Substitutions in a nanobody against a Faustovirus ubiquitin-like protein

The target is the Faustovirus ubiquitin-like domain-containing protein, or one domain of it: MQIFTKGLYKGTFDVRGEVLWCDLIGAIIKRIPCATLDDIYVVYNGRCVDTDSRQTLTQIGLKDCATIDIFGRMRGSCVKCKTTDKK

The starting binder is a nanobody, numbered sequentially like the target rather than by an antibody scheme: QVQLVESGGGLVQPRGSLRLSCAASGFTVSSYDMSWYRQAPGKEREMVSTIFGSIGGTNYSDSVKGRFTISRDNAKNTVYLHMNSLKPEDTAVYYCNADDRRYSPWGQGTQVTVSS

Modelled complex:
């Protein structure tokens, strides 16, 4: 199926419907400079979809030529800044 | 020894076509996410297209969608970029690389020139 992305990354993915959502999001994040999964949220059909979901694209409800929106998160005094792993 | 050799570039008229080849040795292209990159004079190298070993399938930047097609021949351990409807803005040196491989040296690239 073809999946179109908008926002922080603009492109087209041609992938199988059996691909896991989290794996597709992982491929997308690698195309966004200096971004991590915590830096984005993803919207499909007006709903925010959890980036670590292990559902397939088909189970999420994606159809051929679906468009997903990749947005940046606004991080002011984000609690995540308090959790550091030096690794 | 890991090596990537790009070829197939040349001078072409607008709306023309070319097929680029990326011959890999020292690793199996189907096990990695293989991407074509391009670098025009005075610009940063940019990703053009990917064929995934991880999730399967392909990705294209908006600038080449519908005009370029990435493919792979596992028997020849070679990745291709089929370029159609070429424009002067496609003029660049084209490189391939294994995005998710710890060590993947850049090759010399192959020059594509689309006359204006």
């Amino acid at each position: 199926m073809q999946i179109f992305t908008k926002g922080l990354y603009k492109g087209t993915f041609d992938v199988r419907g059996e691909v896991l959502w989290c794996d597709l999001i992982g491929a997308i994040i690698k195309r966004i400079p200096c971004a991590t999964l915590d830096d984005i949220y993803v919207v499909y059909n007006g709903r925010c979809v959890d980036t670590d979901s292990r559902q397939t694209l088909t189970q999420i409800g994606l159809k051929d030529c679906a468009t997903i929106d990749i947005f940046g998160r606004m991080r002011g005094s984000c609690v995540k800044c308090k959790t550091t792993d030096k690794k | 020894q890991v090596q990537l050799v790009e070829s197939g570039g040349g001078l072409v008229q607008p709306r023309g076509s070319l097929r680029l080849s990326c011959a890999a040795s020292g690793f199996t292209v189907s096990s990695y996410d293989m991407s074509w990159y391009r670098q025009a004079p005075g610009k940063e190298r940019e990703m053009v297209s990917t064929i995934f070993g991880s999730i399967g399938g392909t990705n294209y930047s908006d600038s080449v969608k519908g005009r370029f097609t990435i493919s792979r021949d596992n028997a020849k351990n070679t990745v291709y970029l089929h370029m159609n409807s070429l424009k002067p803005e496609d003029t660049a040196v084209y490189y391939c690389n294994a995005d998710d491989r710890r060590y993947s040296p850049w090759g010399q690239g192959t020059q594509v020139t689309v006359s204006s």

Every structure and binding effect described here is computed, not measured.

Before Phe52→Tyr goes on the order sheet, does it hurt binding? Yes, predicted binding suffers badly. Phe52, in the binder's CDR2 loop, rests against the target's Phe13, Ala27 and Arg31, whereas the tyrosine variant has no reliable modelled placement. The added hydroxyl may find neither room nor a partner in this largely nonpolar spot. The starting design remains the parent, the best design so far.

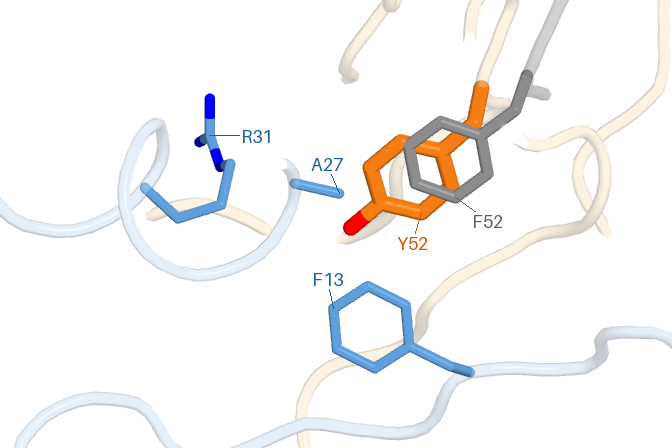
Phe52→Tyr beside target Phe13, Ala27 and Arg31, with the old side chain gray, the new one orange and target residues blue. Dashes in these pictures mark polar contacts in a single prediction; the discussion ignores those that don't recur across predictions.

Is it true that Asp99→Thr would impair recognition of the target? True, and the predicted loss is large. Asp99, in CDR3, only grazes the target's Arg31, yet with threonine the binder finds no dependable position. So light a contact explains little, though a negative charge near arginine may matter. Asp99 stays.

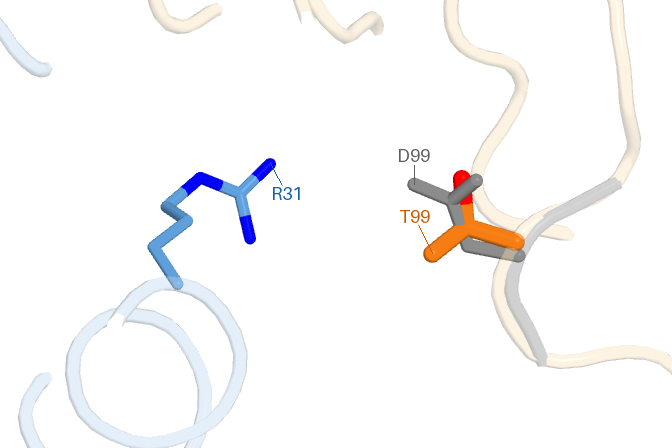
Asp99→Thr near target Arg31, with the variant laid onto the parent's pose.

Does Thr50→Ile affect how the binder holds the target? It seems to: predicted binding weakens sharply. Thr50, in CDR2, hydrogen-bonds to the target's Arg31. Isoleucine is bulkier and has no hydroxyl, and either difference could be why the modelled complex becomes uncertain. The parent is unchanged.

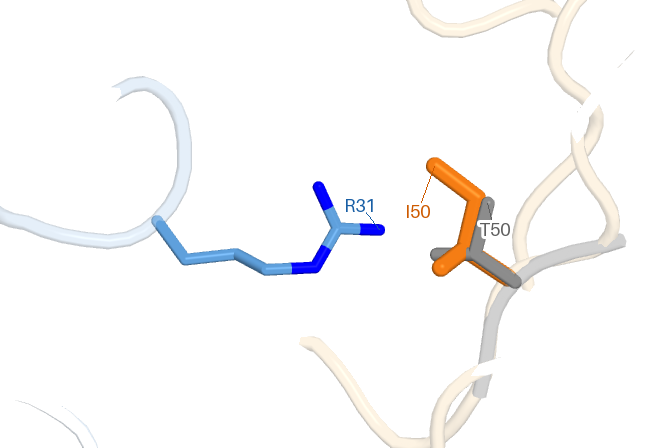
Thr50→Ile near target Arg31, overlaid on the parent's pose.

How would you describe the impact of Asp33→Phe + Ile55→Glu? Strongly negative, by prediction. Asp33, in CDR1, has no steady target contact, while Ile55, in CDR2, leans on the target's Val19 and Asp23. Glutamate would put a negative charge beside both a hydrocarbon and another acid. That may be why no clear binding mode emerges, but this trial cannot separate the two substitutions, and both are dropped.

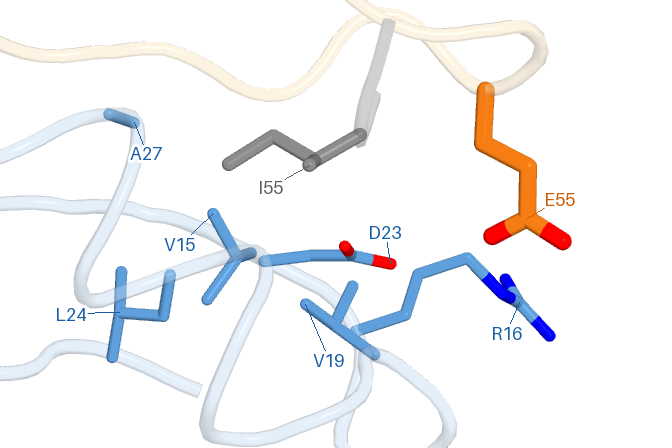
Ile55→Glu near target Val19 and Asp23, overlaid on the parent's pose.

Where does the Asn59→Gln variant land relative to the parent? Far below it in predicted binding. Asn59, in CDR2, hydrogen-bonds to the target's Tyr9, Arg31 and Thr12 backbone, and lies against Phe13 and Arg31. Glutamine carries the same amide one carbon farther out, probably out of register with these partners, and the variant cannot be placed with confidence. It is set aside.

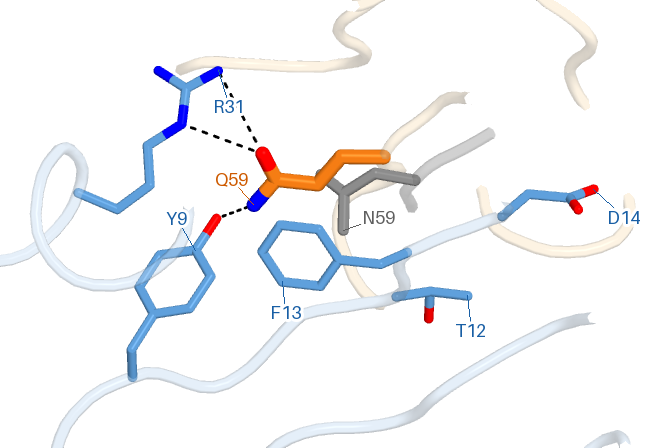
Asn59→Gln among target Tyr9, Thr12, Phe13 and Arg31.

Would ordering Ile55→Met cost any binding? Yes, a great deal is predicted to be lost. Isoleucine's contact with the target's Val19 and Asp23 gives way to an unresolved interface. Methionine is also nonpolar, but it is longer, unbranched and more flexible, which suggests that shape matters here. The parent keeps Ile55.

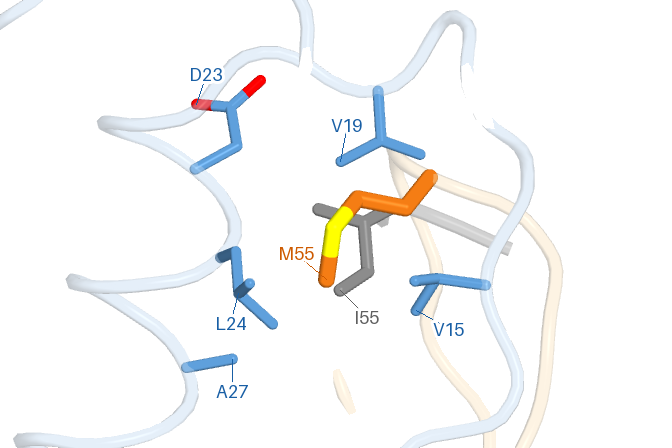
Ile55→Met beside target Val19 and Asp23.

True or false: Ile55→Thr would impair recognition? True, recognition is predicted to fall steeply, with no trustworthy pose. Threonine keeps isoleucine's branch near the backbone but is smaller and carries a hydroxyl. It probably offers too little nonpolar surface to the target's Val19, and it is not kept.

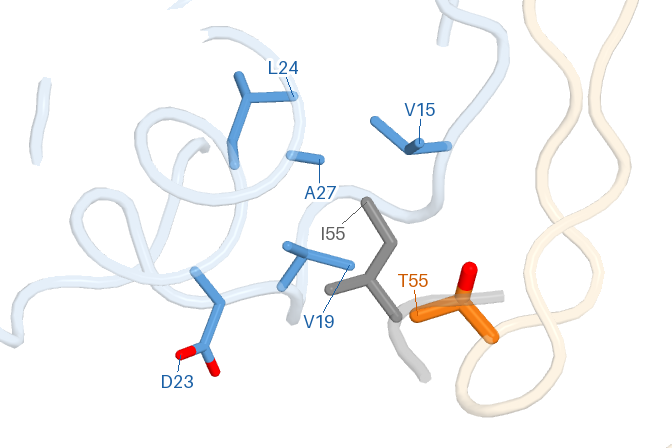
Ile55→Thr near target Val19 and Asp23, overlaid on the parent's pose.

Does Asn59→Phe make a difference to binding? It seems to: predicted binding improves. Asparagine's hydrogen bonds to the target's Tyr9, Thr12 and Arg31 disappear, and the new ring lies along Tyr9, Gly11, Thr12 and Phe13. Elsewhere, the binder's Asp33 gains a salt bridge to the target's Lys30. Covering this partly aromatic surface is apparently worth more than the polar bonds, which must compete with water. This variant becomes the parent.

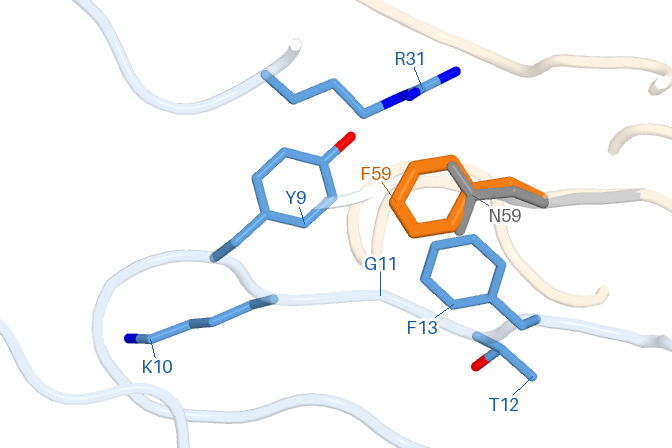
Asn59→Phe along target Tyr9, Gly11, Thr12 and Phe13, with the old binder laid onto the new pose.

What impact would you expect from Ile55→Val + Asp100→Pro? The computed impact is heavily negative. In the parent, Ile55 meets the target's Val19 and Asp23, and Asp100, in CDR3, just brushes Lys30. The variant has no settled position on the target. Valine trims a carbon, while proline removes a charge and constrains the loop, and this trial alone cannot assign the blame. The pair is discarded.

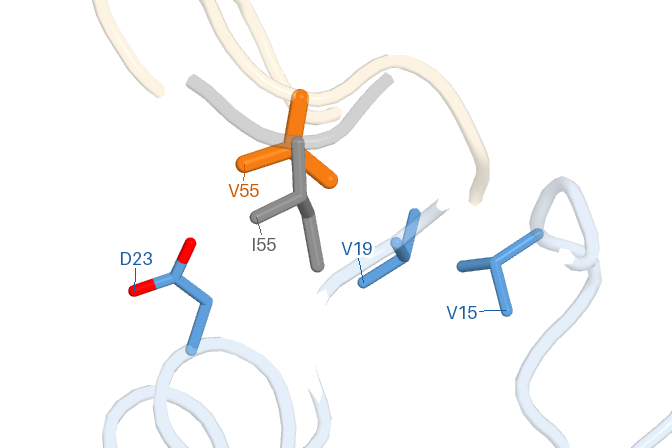
Ile55→Val near target Val19 and Asp23, overlaid on the parent's pose.

Where does Ile55→Val + Gly57→Ala stand against the parent? Above it, as modelled. Val55 keeps the contact with the target's Val19 and gives up Asp23. Gly57, also in CDR2, hardly reached Asp14 and Val15, whereas alanine's methyl group nestles against Phe13 and Val15. The binder's framework shifts its hold too: Asp62 gains a salt bridge to the target's Lys10, and Met47 loses touch with Arg31.

The nonpolar fit looks better, though neither substitution can take the credit alone. Since valine is tolerated here, Pro100 becomes the likelier culprit in the previous trial, unless Val55 depends on Ala57. Val55 and Ala57 both join the parent.

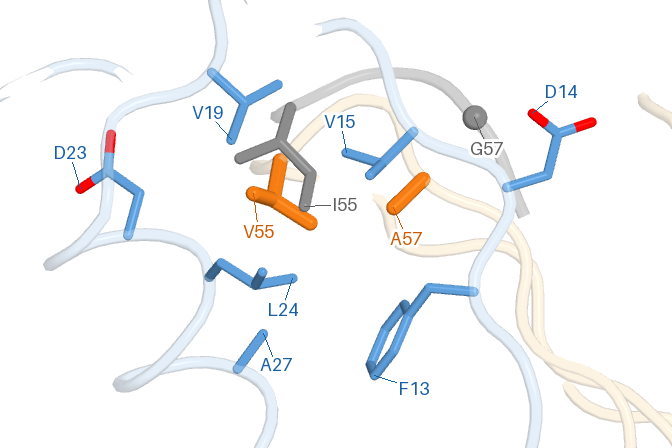
Ile55→Val + Gly57→Ala beside target Phe13, Val15, Val19 and Asp23.

If Phe59→Asn goes on the order sheet, does binding suffer? Yes, severely, according to the prediction. Restoring the original residue removes the ring from the target's Tyr9, Gly11, Thr12 and Phe13, and no convincing complex takes its place. Asparagine served in the starting design, so the present interface seems to have come to rely on the aromatic contact. Phe59 stays.

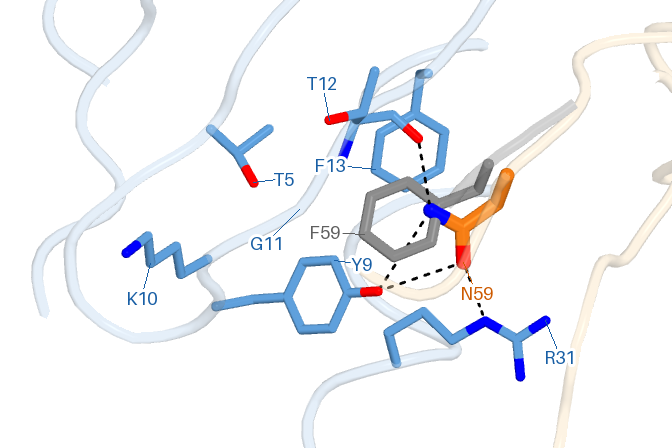
Phe59→Asn beside target Tyr9, Gly11, Thr12 and Phe13.

Would it be fair to say that Val55→Arg impairs recognition? It would, and the predicted drop is large. Valine sits against the target's Val19. Arginine could in principle pair with nearby Asp23, but the model finds no firm arrangement for the variant. A long, charged side chain seems ill suited to a site that has accepted only compact, branched hydrocarbons. The parent keeps Val55.

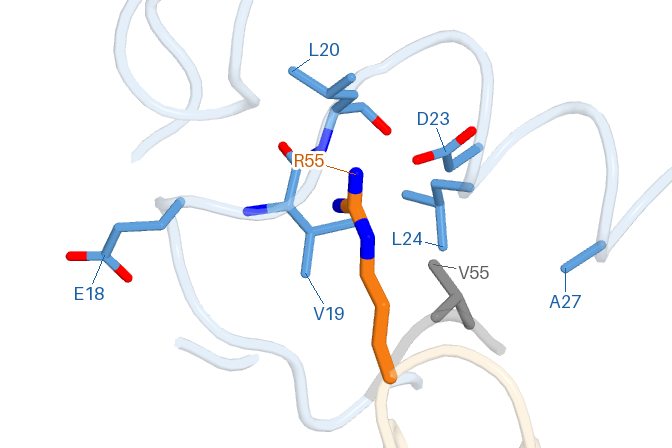
Val55→Arg near target Val19 and Asp23, overlaid on the parent's pose.

Does Phe52→Trp + Thr58→Gly change how the binder binds? It seems to: computed binding is much weaker, and the pose is left in doubt. In the parent, Phe52 fits against the target's Phe13, Ala27 and Arg31, and Thr58, in CDR2, makes a backbone-to-backbone hydrogen bond with Asp14. Tryptophan may be too large, echoing the tyrosine result. Glycine can still form backbone bonds but may loosen the strand. Either could be responsible, and neither is retained.

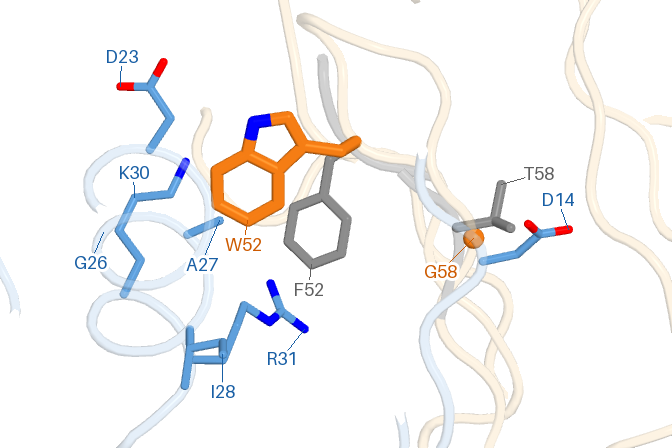
Phe52→Trp + Thr58→Gly near target Asp14, Ala27 and Arg31, overlaid on the parent's pose.

How would you rate the effect of Thr50→Leu? Very negative, the prediction says. Thr50 no longer has a steady target contact in this parent, so a lost hydrogen bond cannot explain why the leucine variant lacks a credible pose. Both leucine and isoleucine are larger and less polar than threonine, so crowding or a disturbed CDR2 is a possible cause. Thr50 remains.

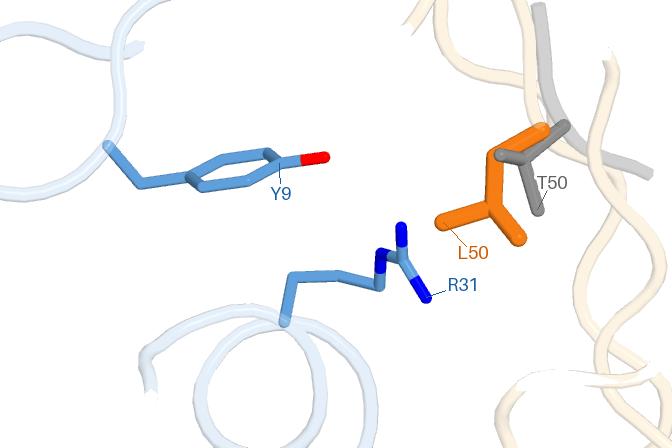
Thr50→Leu near target Tyr9 and Arg31.

Where does Asp33→Ser fall relative to the parent? Far below it in the calculation, with no secure placement. The binder's Asp33 forms a salt bridge with Lys30 on the target's helix. Serine is polar but short and neutral, so the missing charge pair is the likely cause. The parent stands.

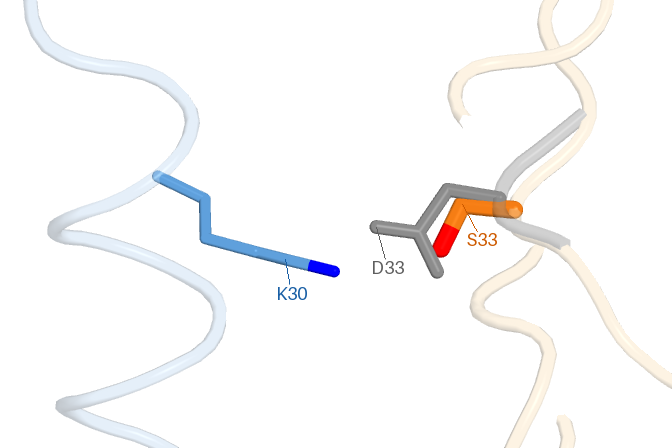
Asp33→Ser near target Lys30, overlaid on the parent's pose.

Before ordering Asp33→Gln, should we expect it to hurt binding? Yes, the predicted damage is large. Glutamine has more reach than serine and could hydrogen-bond to the target's Lys30, yet the salt bridge again gives way to an ill-defined complex. Together the two results suggest that polarity cannot stand in for negative charge. Asp33 is retained.

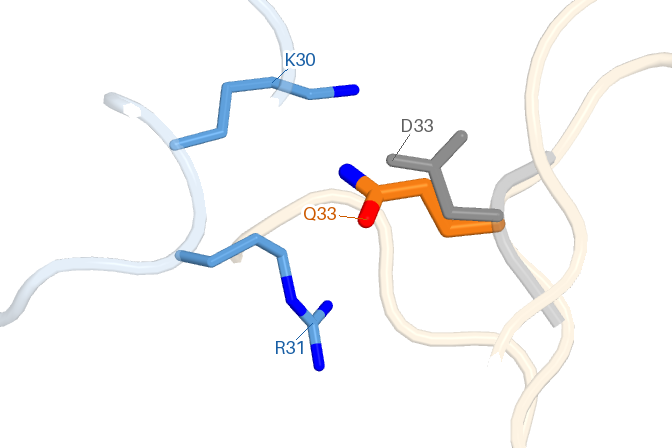
Asp33→Gln near target Lys30 and Arg31, overlaid on the parent's pose.

Is it true that Gly56→Pro would impair recognition? Not true; recognition is predicted to improve. Gly56, in CDR2, only skims the target's Asp14, Val15 and Arg16, whereas proline's ring joins the binder's Val55 against Val19. The binder's Asp100 also settles against the target's Lys30. Proline adds nonpolar surface and may stiffen the loop in a useful shape. This variant is the new parent.

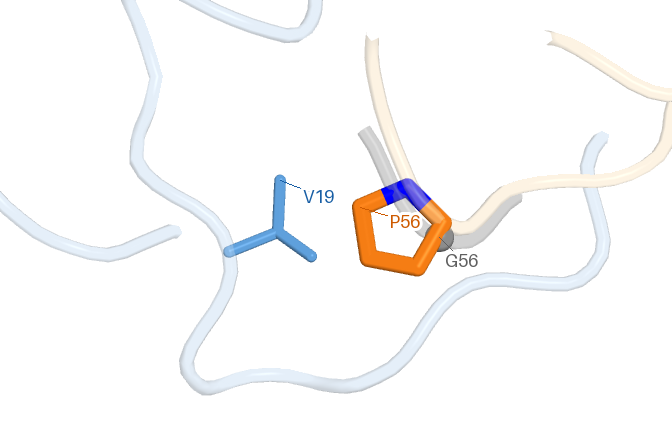
Gly56→Pro beside target Val19.

Does Asp33→Phe + Pro56→Gly affect binding? It appears to: predicted binding deteriorates greatly. The pair removes the salt bridge to the target's Lys30 and proline's contact with Val19, leaving no reliable pose. Reverting Pro56 alone would simply restore the previous parent, which had a well-defined interface. That points to Phe33, consistent with the other losses of charge at this position. Neither substitution is kept.

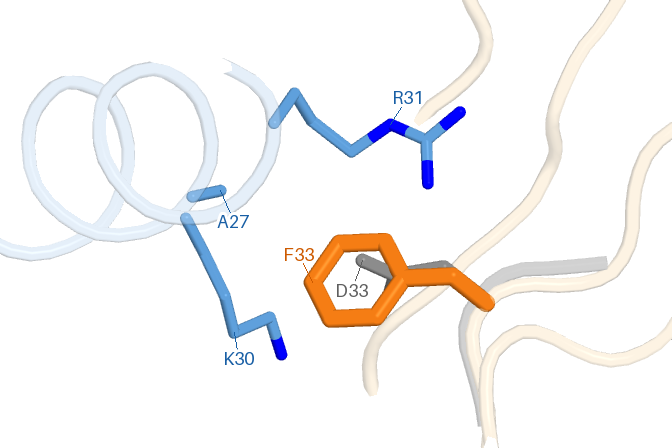
Asp33→Phe near target Ala27, Lys30 and Arg31, overlaid on the parent's pose.

The best design overall carries Ile55→Val + Gly56→Pro + Gly57→Ala + Asn59→Phe. It has a confidently modelled interface and is predicted to bind far better than the start: QVQLVESGGGLVQPRGSLRLSCAASGFTVSSYDMSWYRQAPGKEREMVSTIFGSVPATFYSDSVKGRFTISRDNAKNTVYLHMNSLKPEDTAVYYCNADDRRYSPWGQGTQVTVSS

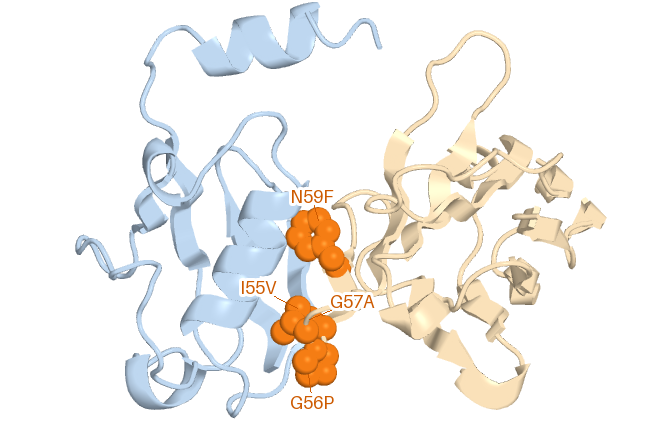
The final complex, with the target pale blue, the binder pale orange and side chains that differ from the start as orange spheres.

The predictions favor a binder whose CDR2 covers the target's nonpolar surface with closely sized side chains. That means phenylalanine at 52 against Phe13, Ala27 and Arg31, and another at 59 along Tyr9 to Phe13. Between them, Val55 and Pro56 meet Val19, and Ala57 meets Phe13 and Val15. Backbone hydrogen bonds from the binder's Thr58 and Tyr60 to the target's Asp14 and Thr12 align the chains, with the binder's Lys65 also resting on Thr12.

Around this core, the models favor acids facing the target's basic residues. In the final complex, the binder's Asp33 and Asp100 pair with Lys30, Asp99 with Arg31, and Asp62 with Lys10. The predictions argue against removing the charge at 33 or 99, enlarging Phe52, putting a bulkier hydrocarbon at 50, or placing an amide at 59. At 55 they favor a compact, branched hydrocarbon over anything long, polar or charged.